The target is DnaJ homolog subfamily B member 9.

Target sequence: PHTTSPLLSRKDFYKILGVAPESNEDEIKKAYRKMALKFHPDKNSDADAEDKFKEIAEAYEILTDPKKRSIYDQFGEEGEK

Starting nanobody, numbered sequentially along the chain: QVQLQESGGGLVQAGGSLRLSCAASGSIFGITRMGWYRQAPGKQRELVAAISSDGSAKYANSVKGRFTISRDNAANTVYLQMNSLKPEDTAVYYCNVIDLDSDGLFLMYWGQGTQVTVSS

Predicted structure:
């Protein structure tokens, strides 16, 4: 929704959350919970915390919606080279 | 689910002022951070200002001294007062919040955006 061209420039959402491509929704949610707490901008003063939180939130949104995940899996595999 | 509604955008001449508002509604459990991002055509969305629940604010260097972020915690509303506007401030401005949901998960929500156009 706020990111623009997910097909060509997006990072590997599975690597962003630190989960395997075959991970189920519960595993993705658990990983997101840890990452979101770690990079919450109120608790993390690192210069990239804001951008990192936005990135992990996007990964979570895509990978936990079955329709969006299916589209991502179909097109995101082209970007692994 | 949290819904965000921005208002206050529009057309203004350089040197002018606008005040943006964004009200959060829906299933809100604990908004920790509210902010404003903007996106000009052909550019990536960038942070403009953010404010934590304790009132601590952060600003992009390009807007420091000209923009002021504030929030009303009881109304779950965030404001952006934009003074001394320049043509380069022209963008769609997006409200953003981080809410702690009922499962203890920090979730990020976005508004639909409001256009700000600054003419020279």
């Amino acid at each position: 929704p706020h990111t623009t061209s997910p097909l060509l420039s997006r990072k590997d959402f599975y690597k962003i959350l630190g989960v395997a491509p075959e991970s189920n929704e519960d595993e993705i949610k658990k990983a997101y919970r840890k990452m979101a707490l770690k990079f919450h901008p109120d608790k993390n003063s690192d210069a990239d915390a804001e951008d990192k939180f936005k990135e992990i939130a996007e990964a979570y949104e895509i990978l936990t919606d079955p329709k969006k995940r299916s589209i991502y899996d179909q097109f995101g595999e082209e970007g692994e080279k | 689910q949290v819904q965000l509604q921005e208002s206050g955008g529009g057309l203004v001449q350089a040197g002018g002022s606008l005040r943006l508002s964004c009200a959060a509604s829906g299933s809100i459990f604990g908004i920790t951070r509210m902010g404003w991002y903007r996106q000009a055509p052909g550019k990536q969305r960038e942070l403009v200002a953010a404010i934590s629940s304790d009132g601590s604010a952060k600003y992009a260097n390009s807007v420091k001294g000209r923009f002021t972020i504030s929030r009303d915690n009881a109304a779950n509303t965030v404001y952006l007062q934009m003074n001394s506007l320049k043509p380069e401030d022209t963008a769609v401005y997006y409200c953003n919040v981080i809410d702690l949901d009922s499962d203890g998960l920090f979730l990020m929500y976005w508004g639909q955006g409001t256009q700000v156009t600054v003419s020279s």

All structures and binding changes described here are computational predictions rather than experimental observations.

The first design carries G104D in CDR3, and predicted binding is reduced. The backbone of the binder's G104 makes a hydrogen bond to target R33, whereas D104 only grazes that residue. Binder F106 gains a contact with target A36, but this does not make up the difference. An aspartate might seem a natural partner for an arginine, yet no salt bridge appears. Glycine may suit this spot because, with no side chain, it lets the loop bend close to the target helix. The starting sequence remains the parent.

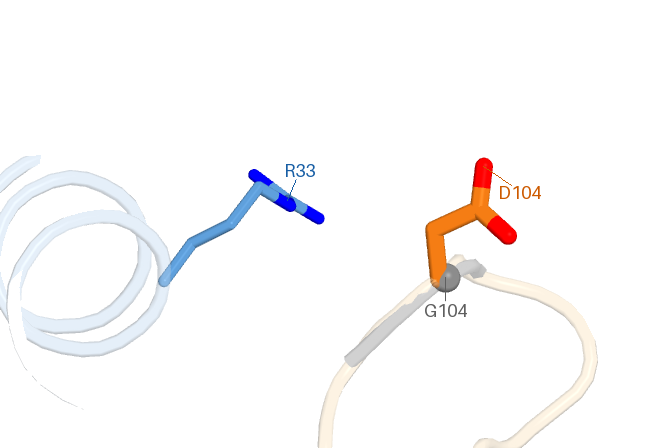
Binder mutation G104D beside target R33, with the old side chain in gray, the new one in orange and target residues in blue. These views use one predicted model apiece and draw its polar contacts as dashes; the text follows the consensus of the predictions, so the two can differ.

I28T, in CDR1, is predicted to be advantageous. Neither isoleucine nor threonine has a stable contact with the target here, so the interface offers no direct explanation. A smaller, more polar residue may suit the loop or its exposure to solvent. I28T becomes part of the parent sequence.

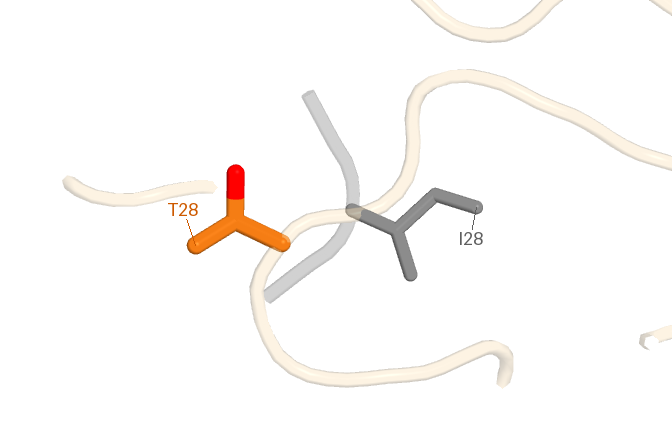
Binder mutation I28T, with no target residue near enough to be drawn.

With D101N in CDR3, predicted binding is essentially unchanged. The mutation removes a negative charge while keeping nearly the same shape, and neither residue is in lasting contact with the target. The charge seems to matter little here, and the parent sequence keeps D101.

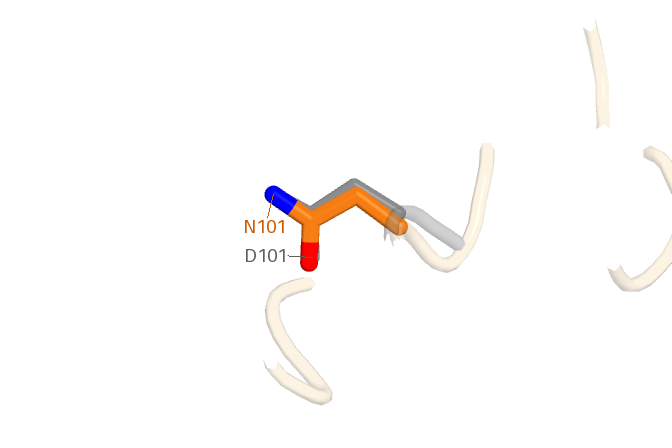
Binder mutation D101N, with no target residue near enough to be drawn.

For F29S in CDR1, the predicted effect is positive. Binder position 29 stays clear of the target both before and after the large aromatic ring is removed. Elsewhere, the binder's R33 loses its packing against target P41 and its salt bridge to target D42, and the binder's S52 loses its hydrogen bond to D42. These losses do not account for a gain, which may come indirectly from the way CDR1 folds. The parent sequence now carries I28T+F29S.

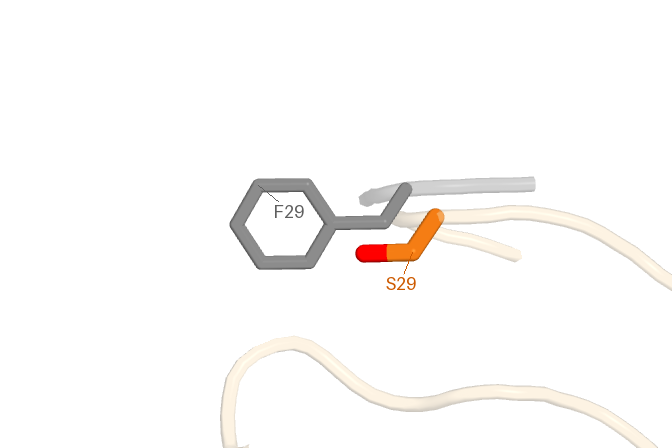
Binder mutation F29S, with no target residue near enough to be drawn.

L107I, in CDR3, is predicted to be highly damaging. The binder's L107 rests against target Y60, while I107 makes only glancing contact with Y60 and target Y32. Isoleucine is the same size as leucine but branches next to the backbone, and within this parent's CDR3 that shape appears to sit less snugly against the tyrosines. The contacts of binder R33 and S52 with the target's P41–D42 loop return, without rescuing the design. The mutation is not kept.

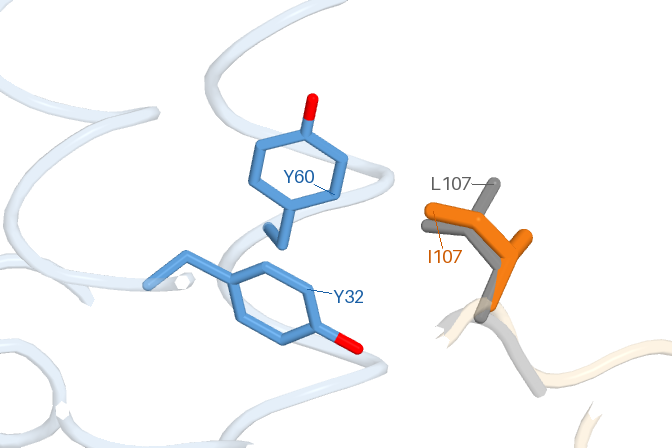
Binder mutation L107I next to target Y32 and Y60.

A57T in the binder's CDR2 reduces predicted binding. Neither the alanine nor the bulkier threonine holds a contact with the target, and the cause of the decline is not evident from the interface. Binder R33 and S52 again recover their links to the target's P41–D42 loop, which suggests that these links are a poor guide to the quality of a design. The parent sequence stays as it is.

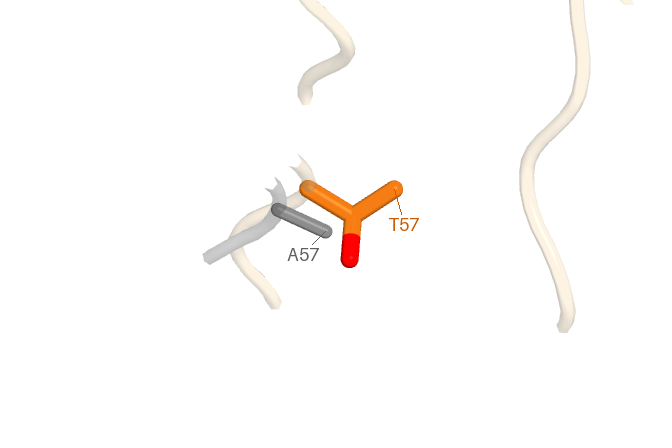
Binder mutation A57T, with no target residue near enough to be drawn.

The combination S52G+K58L+I98S+L105P has a strongly negative predicted effect, and no reliable bound arrangement emerges. In the parent's CDR2, S52 lies against target D42 and K58 brushes target P41, N44 and E50. In its CDR3, I98 packs against target H40, P41 and F53, and L105 against target K29, Y32, R33 and Y60. Shrinking both of these hydrophobic side chains plausibly strips away much of the packing, but the damage cannot be assigned to any one mutation. All four are discarded.

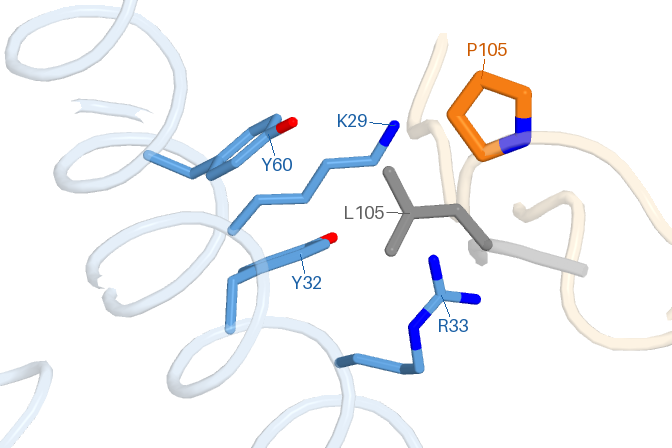
Binder mutation L105P, with the variant laid onto the parent's pose, among target K29, Y32, R33 and Y60.

With D99G+D101N+F106Y+L107I, all in CDR3, predicted binding is improved. Binder positions 99 and 101 have no stable target contact before or after. Y106 retains the backbone hydrogen bond to target Y32 and the packing on target H40 and F53 that F106 had, and it also reaches target L37. I107 now packs on both target Y32 and Y60, where the parent's leucine engaged only Y60. Meanwhile, binder D103 and G104 lose their backbone hydrogen bonds to target R33.

The broader packing is a plausible source of the gain, though this design cannot separate the four contributions. Alone, D101N was neutral and L107I was predicted to be highly damaging, so the accompanying changes may reshape the loop in a way that accommodates isoleucine. All four mutations join I28T+F29S in the parent sequence.

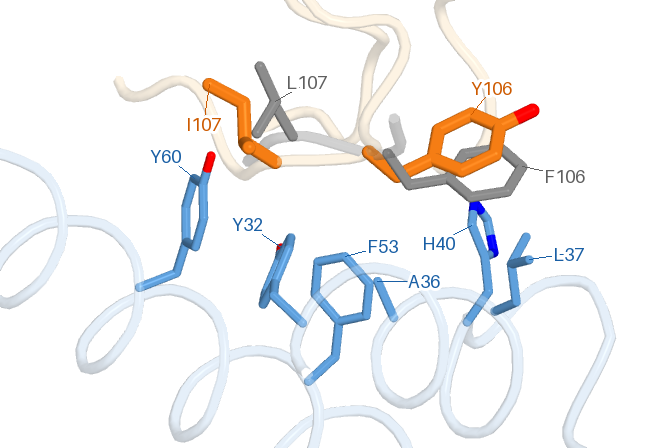
Binder mutations F106Y and L107I with target Y32, A36, L37, H40, F53 and Y60.

Y106T sharply reduces predicted binding. Threonine keeps the backbone hydrogen bond to target Y32 and still packs on target F53, but it no longer reaches target L37 or H40. Binder T32 also stops packing on H40, and binder S53 loses a hydrogen bond to target D42, while binder D103 gains packing on target K29. The hydrophobic patch formed by L37, H40 and F53 appears to need a broad side chain such as an aromatic ring. The parent sequence keeps Y106.

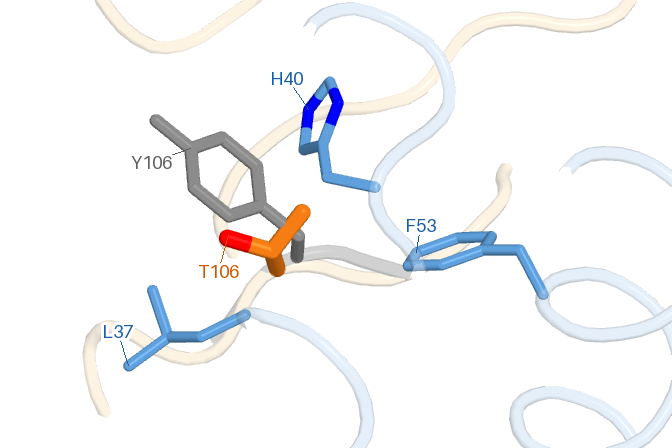
Binder mutation Y106T facing target L37, H40 and F53.

T32L+I98V+G104E+L105F is predicted to be severely damaging, leaving the binder without a dependable placement on the target. In the parent, T32 hydrogen-bonds to and packs on target H40, and I98 covers target H40, P41 and F53. G104 just reaches target R33, and L105 lies among target K29, Y32, R33 and Y60. The mutations remove a hydrogen-bonding hydroxyl, shorten one packing side chain and add bulk at two neighboring loop positions. Any of these could contribute, and none is carried forward.

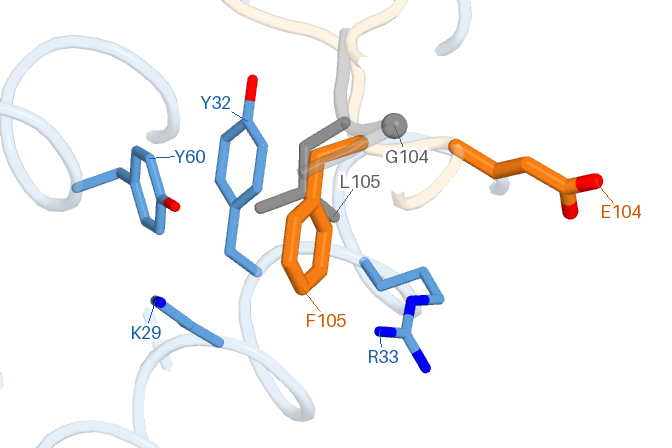
Binder mutations L105F and G104E near target K29, Y32, R33 and Y60.

For I107L, which restores the original residue, the predicted effect is negative. Leucine packs on target Y32 and Y60 just as isoleucine does. The binder gains a salt bridge from its K58 to target E50 and a backbone hydrogen bond from its D103 to target R33, but its T32 no longer packs on target H40. These shifts give no clear reason for the result. The comparison does show that isoleucine is favored in the current CDR3, although leucine was favored in the earlier one, so the preference depends on the surrounding sequence. I107 stays.

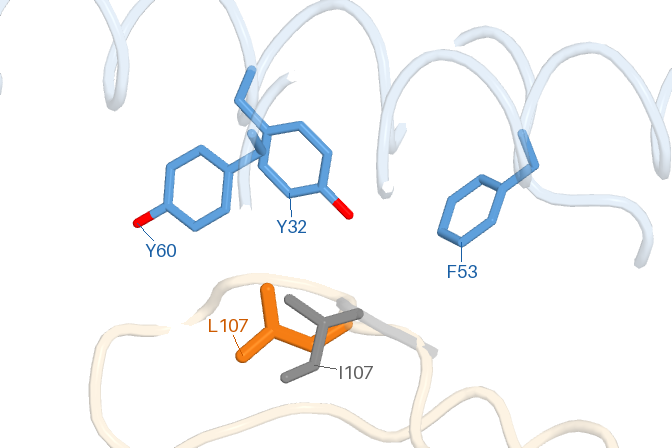
Binder mutation I107L beside target Y32, F53 and Y60.

R33I+S53N+G104T+Y106I greatly reduces predicted binding, and the modelled complex has no well-defined arrangement. The parent's R33 forms a salt bridge with target E50, and its S53 hydrogen-bonds to target D42 through both backbone and side chain. Its G104 lightly touches target R33, and its Y106 covers target L37, H40 and F53. Losing the positive charge and the aromatic ring together is a likely burden, but the individual effects are not resolved. The parent sequence is unchanged.

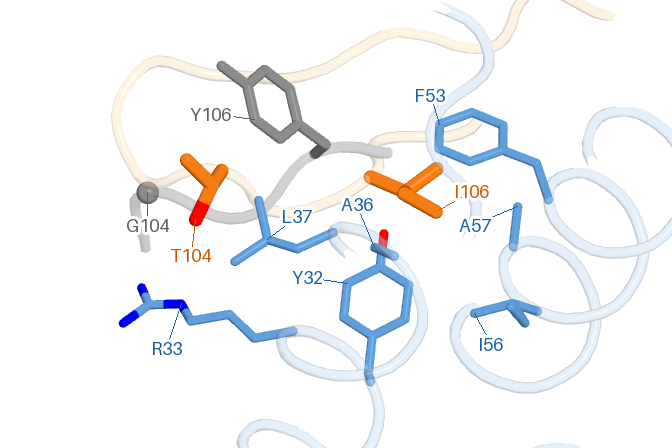
Binder mutations Y106I and G104T with target Y32, R33, A36, L37, F53, I56 and A57.

I107F has a large negative predicted effect. The parent's isoleucine packs against target Y32 and Y60, whereas with phenylalanine no credible binding pose is found. Aromatic rings often pack well against tyrosines, but this space may be too tight for a large, rigid side chain. The mutation is dropped.

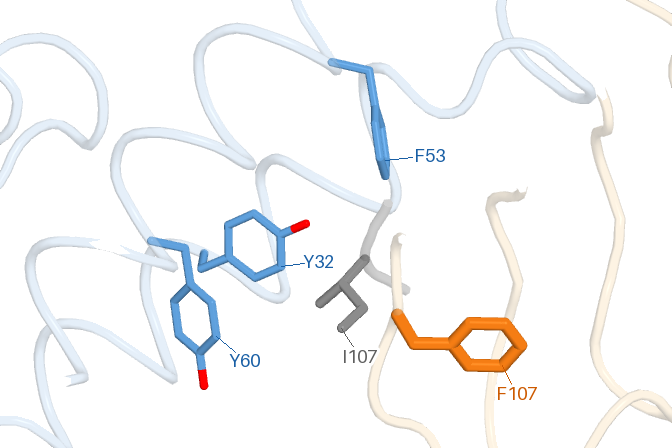
Binder mutation I107F, with the variant laid onto the parent's pose, beside target Y32, F53 and Y60.

Y106S is predicted to be damaging. Serine preserves the backbone hydrogen bond to target Y32 but gives up the packing on target L37, H40 and F53. As with threonine, the backbone bond and a side-chain hydroxyl appear unable to stand in for the ring. The predicted loss is smaller than with threonine even though serine packs less, so the amount of packing is not the whole explanation. Y106 is retained.

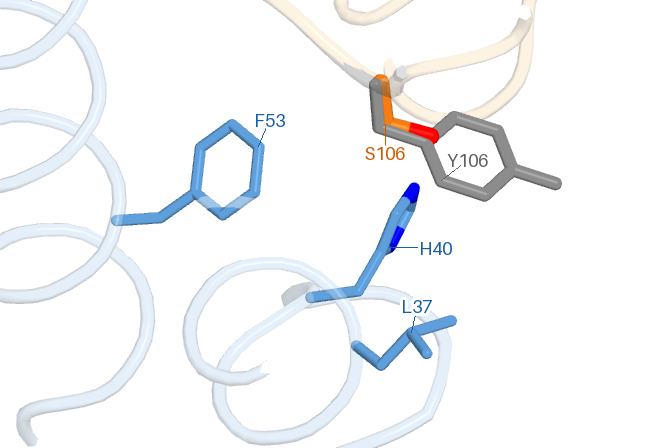
Binder mutation Y106S facing target L37, H40 and F53.

With L105P on its own, predicted binding is reduced. Proline still packs against target Y32, R33 and Y60, but loses the contact that leucine makes with target K29. Its shorter reach and constrained backbone may both count against it. The binder keeps a defined pose this time, which suggests that L105P was not solely responsible for the collapse of the earlier combination, although the parent has changed since then. The parent sequence keeps L105.

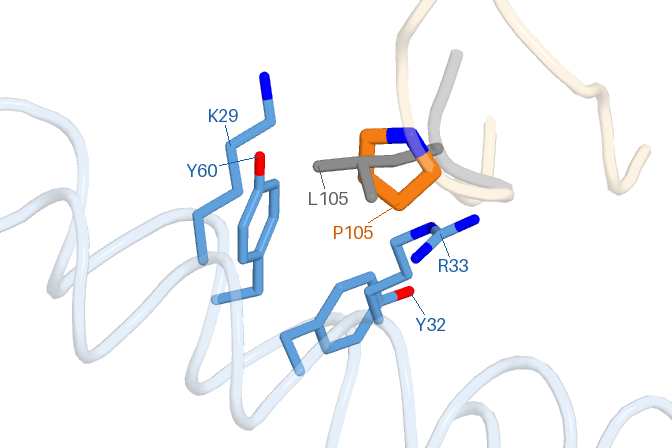
Binder mutation L105P among target K29, Y32, R33 and Y60.

For I107M, the predicted effect is negative. Methionine packs on target Y32 and Y60, as isoleucine does. Binder R33 and S52 regain their contacts with the target's P41–D42 loop, while binder S53 loses a hydrogen bond to D42. The contacts leave the cause uncertain, but in this version of CDR3 the compact isoleucine may hold the loop better than a long, flexible side chain. The mutation is not adopted.

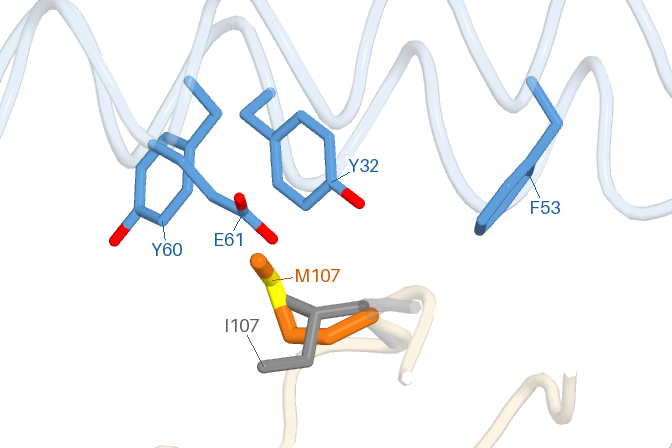
Binder mutation I107M with target Y32, F53, Y60 and E61.

The best design overall carries I28T+F29S+D99G+D101N+F106Y+L107I. Its predicted binding is greatly improved over the starting nanobody, and its interface is modelled with confidence.

Its sequence is: QVQLQESGGGLVQAGGSLRLSCAASGSTSGITRMGWYRQAPGKQRELVAAISSDGSAKYANSVKGRFTISRDNAANTVYLQMNSLKPEDTAVYYCNVIGLNSDGLYIMYWGQGTQVTVSS

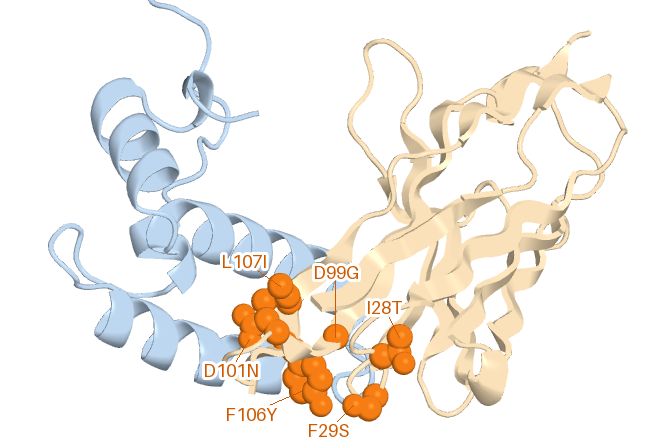
The whole final complex, with the target in pale blue, the binder in pale orange and the side chains that differ from the start as orange spheres.

The predictions favor a binder whose CDR3 lays hydrophobic side chains across the target's helices. Binder position 106 suits an aromatic ring that covers target L37, H40 and F53, with its backbone hydrogen-bonded to target Y32. Position 105 suits leucine, spanning target K29, Y32, R33 and Y60. Position 107 needs a compact, branched aliphatic residue against target Y32 and Y60: isoleucine in the final loop, leucine in the earlier one. Binder I98 packs on target H40, P41 and F53, and binder M108 on target F53, K54 and A57. The framework adds Y37 and W110 against target K54, and L47 against target E50.

Polar contacts surround this core, pairing binder D103 with target K29, binder R33 with target E50, binder T32 with target H40 and binder S53 with target D42, though none of these binder residues is mutated on its own. Away from the contact surface, the predictions favor small polar residues at binder positions 28 and 29. They disfavor small polar residues at 106, phenylalanine or methionine at 107, proline at 105, aspartate in place of G104 and threonine at binder position 57. An extra salt bridge or hydrogen bond at the rim does not reliably improve predicted binding, and a mutation that is disfavored in one version of CDR3 can be favored in another.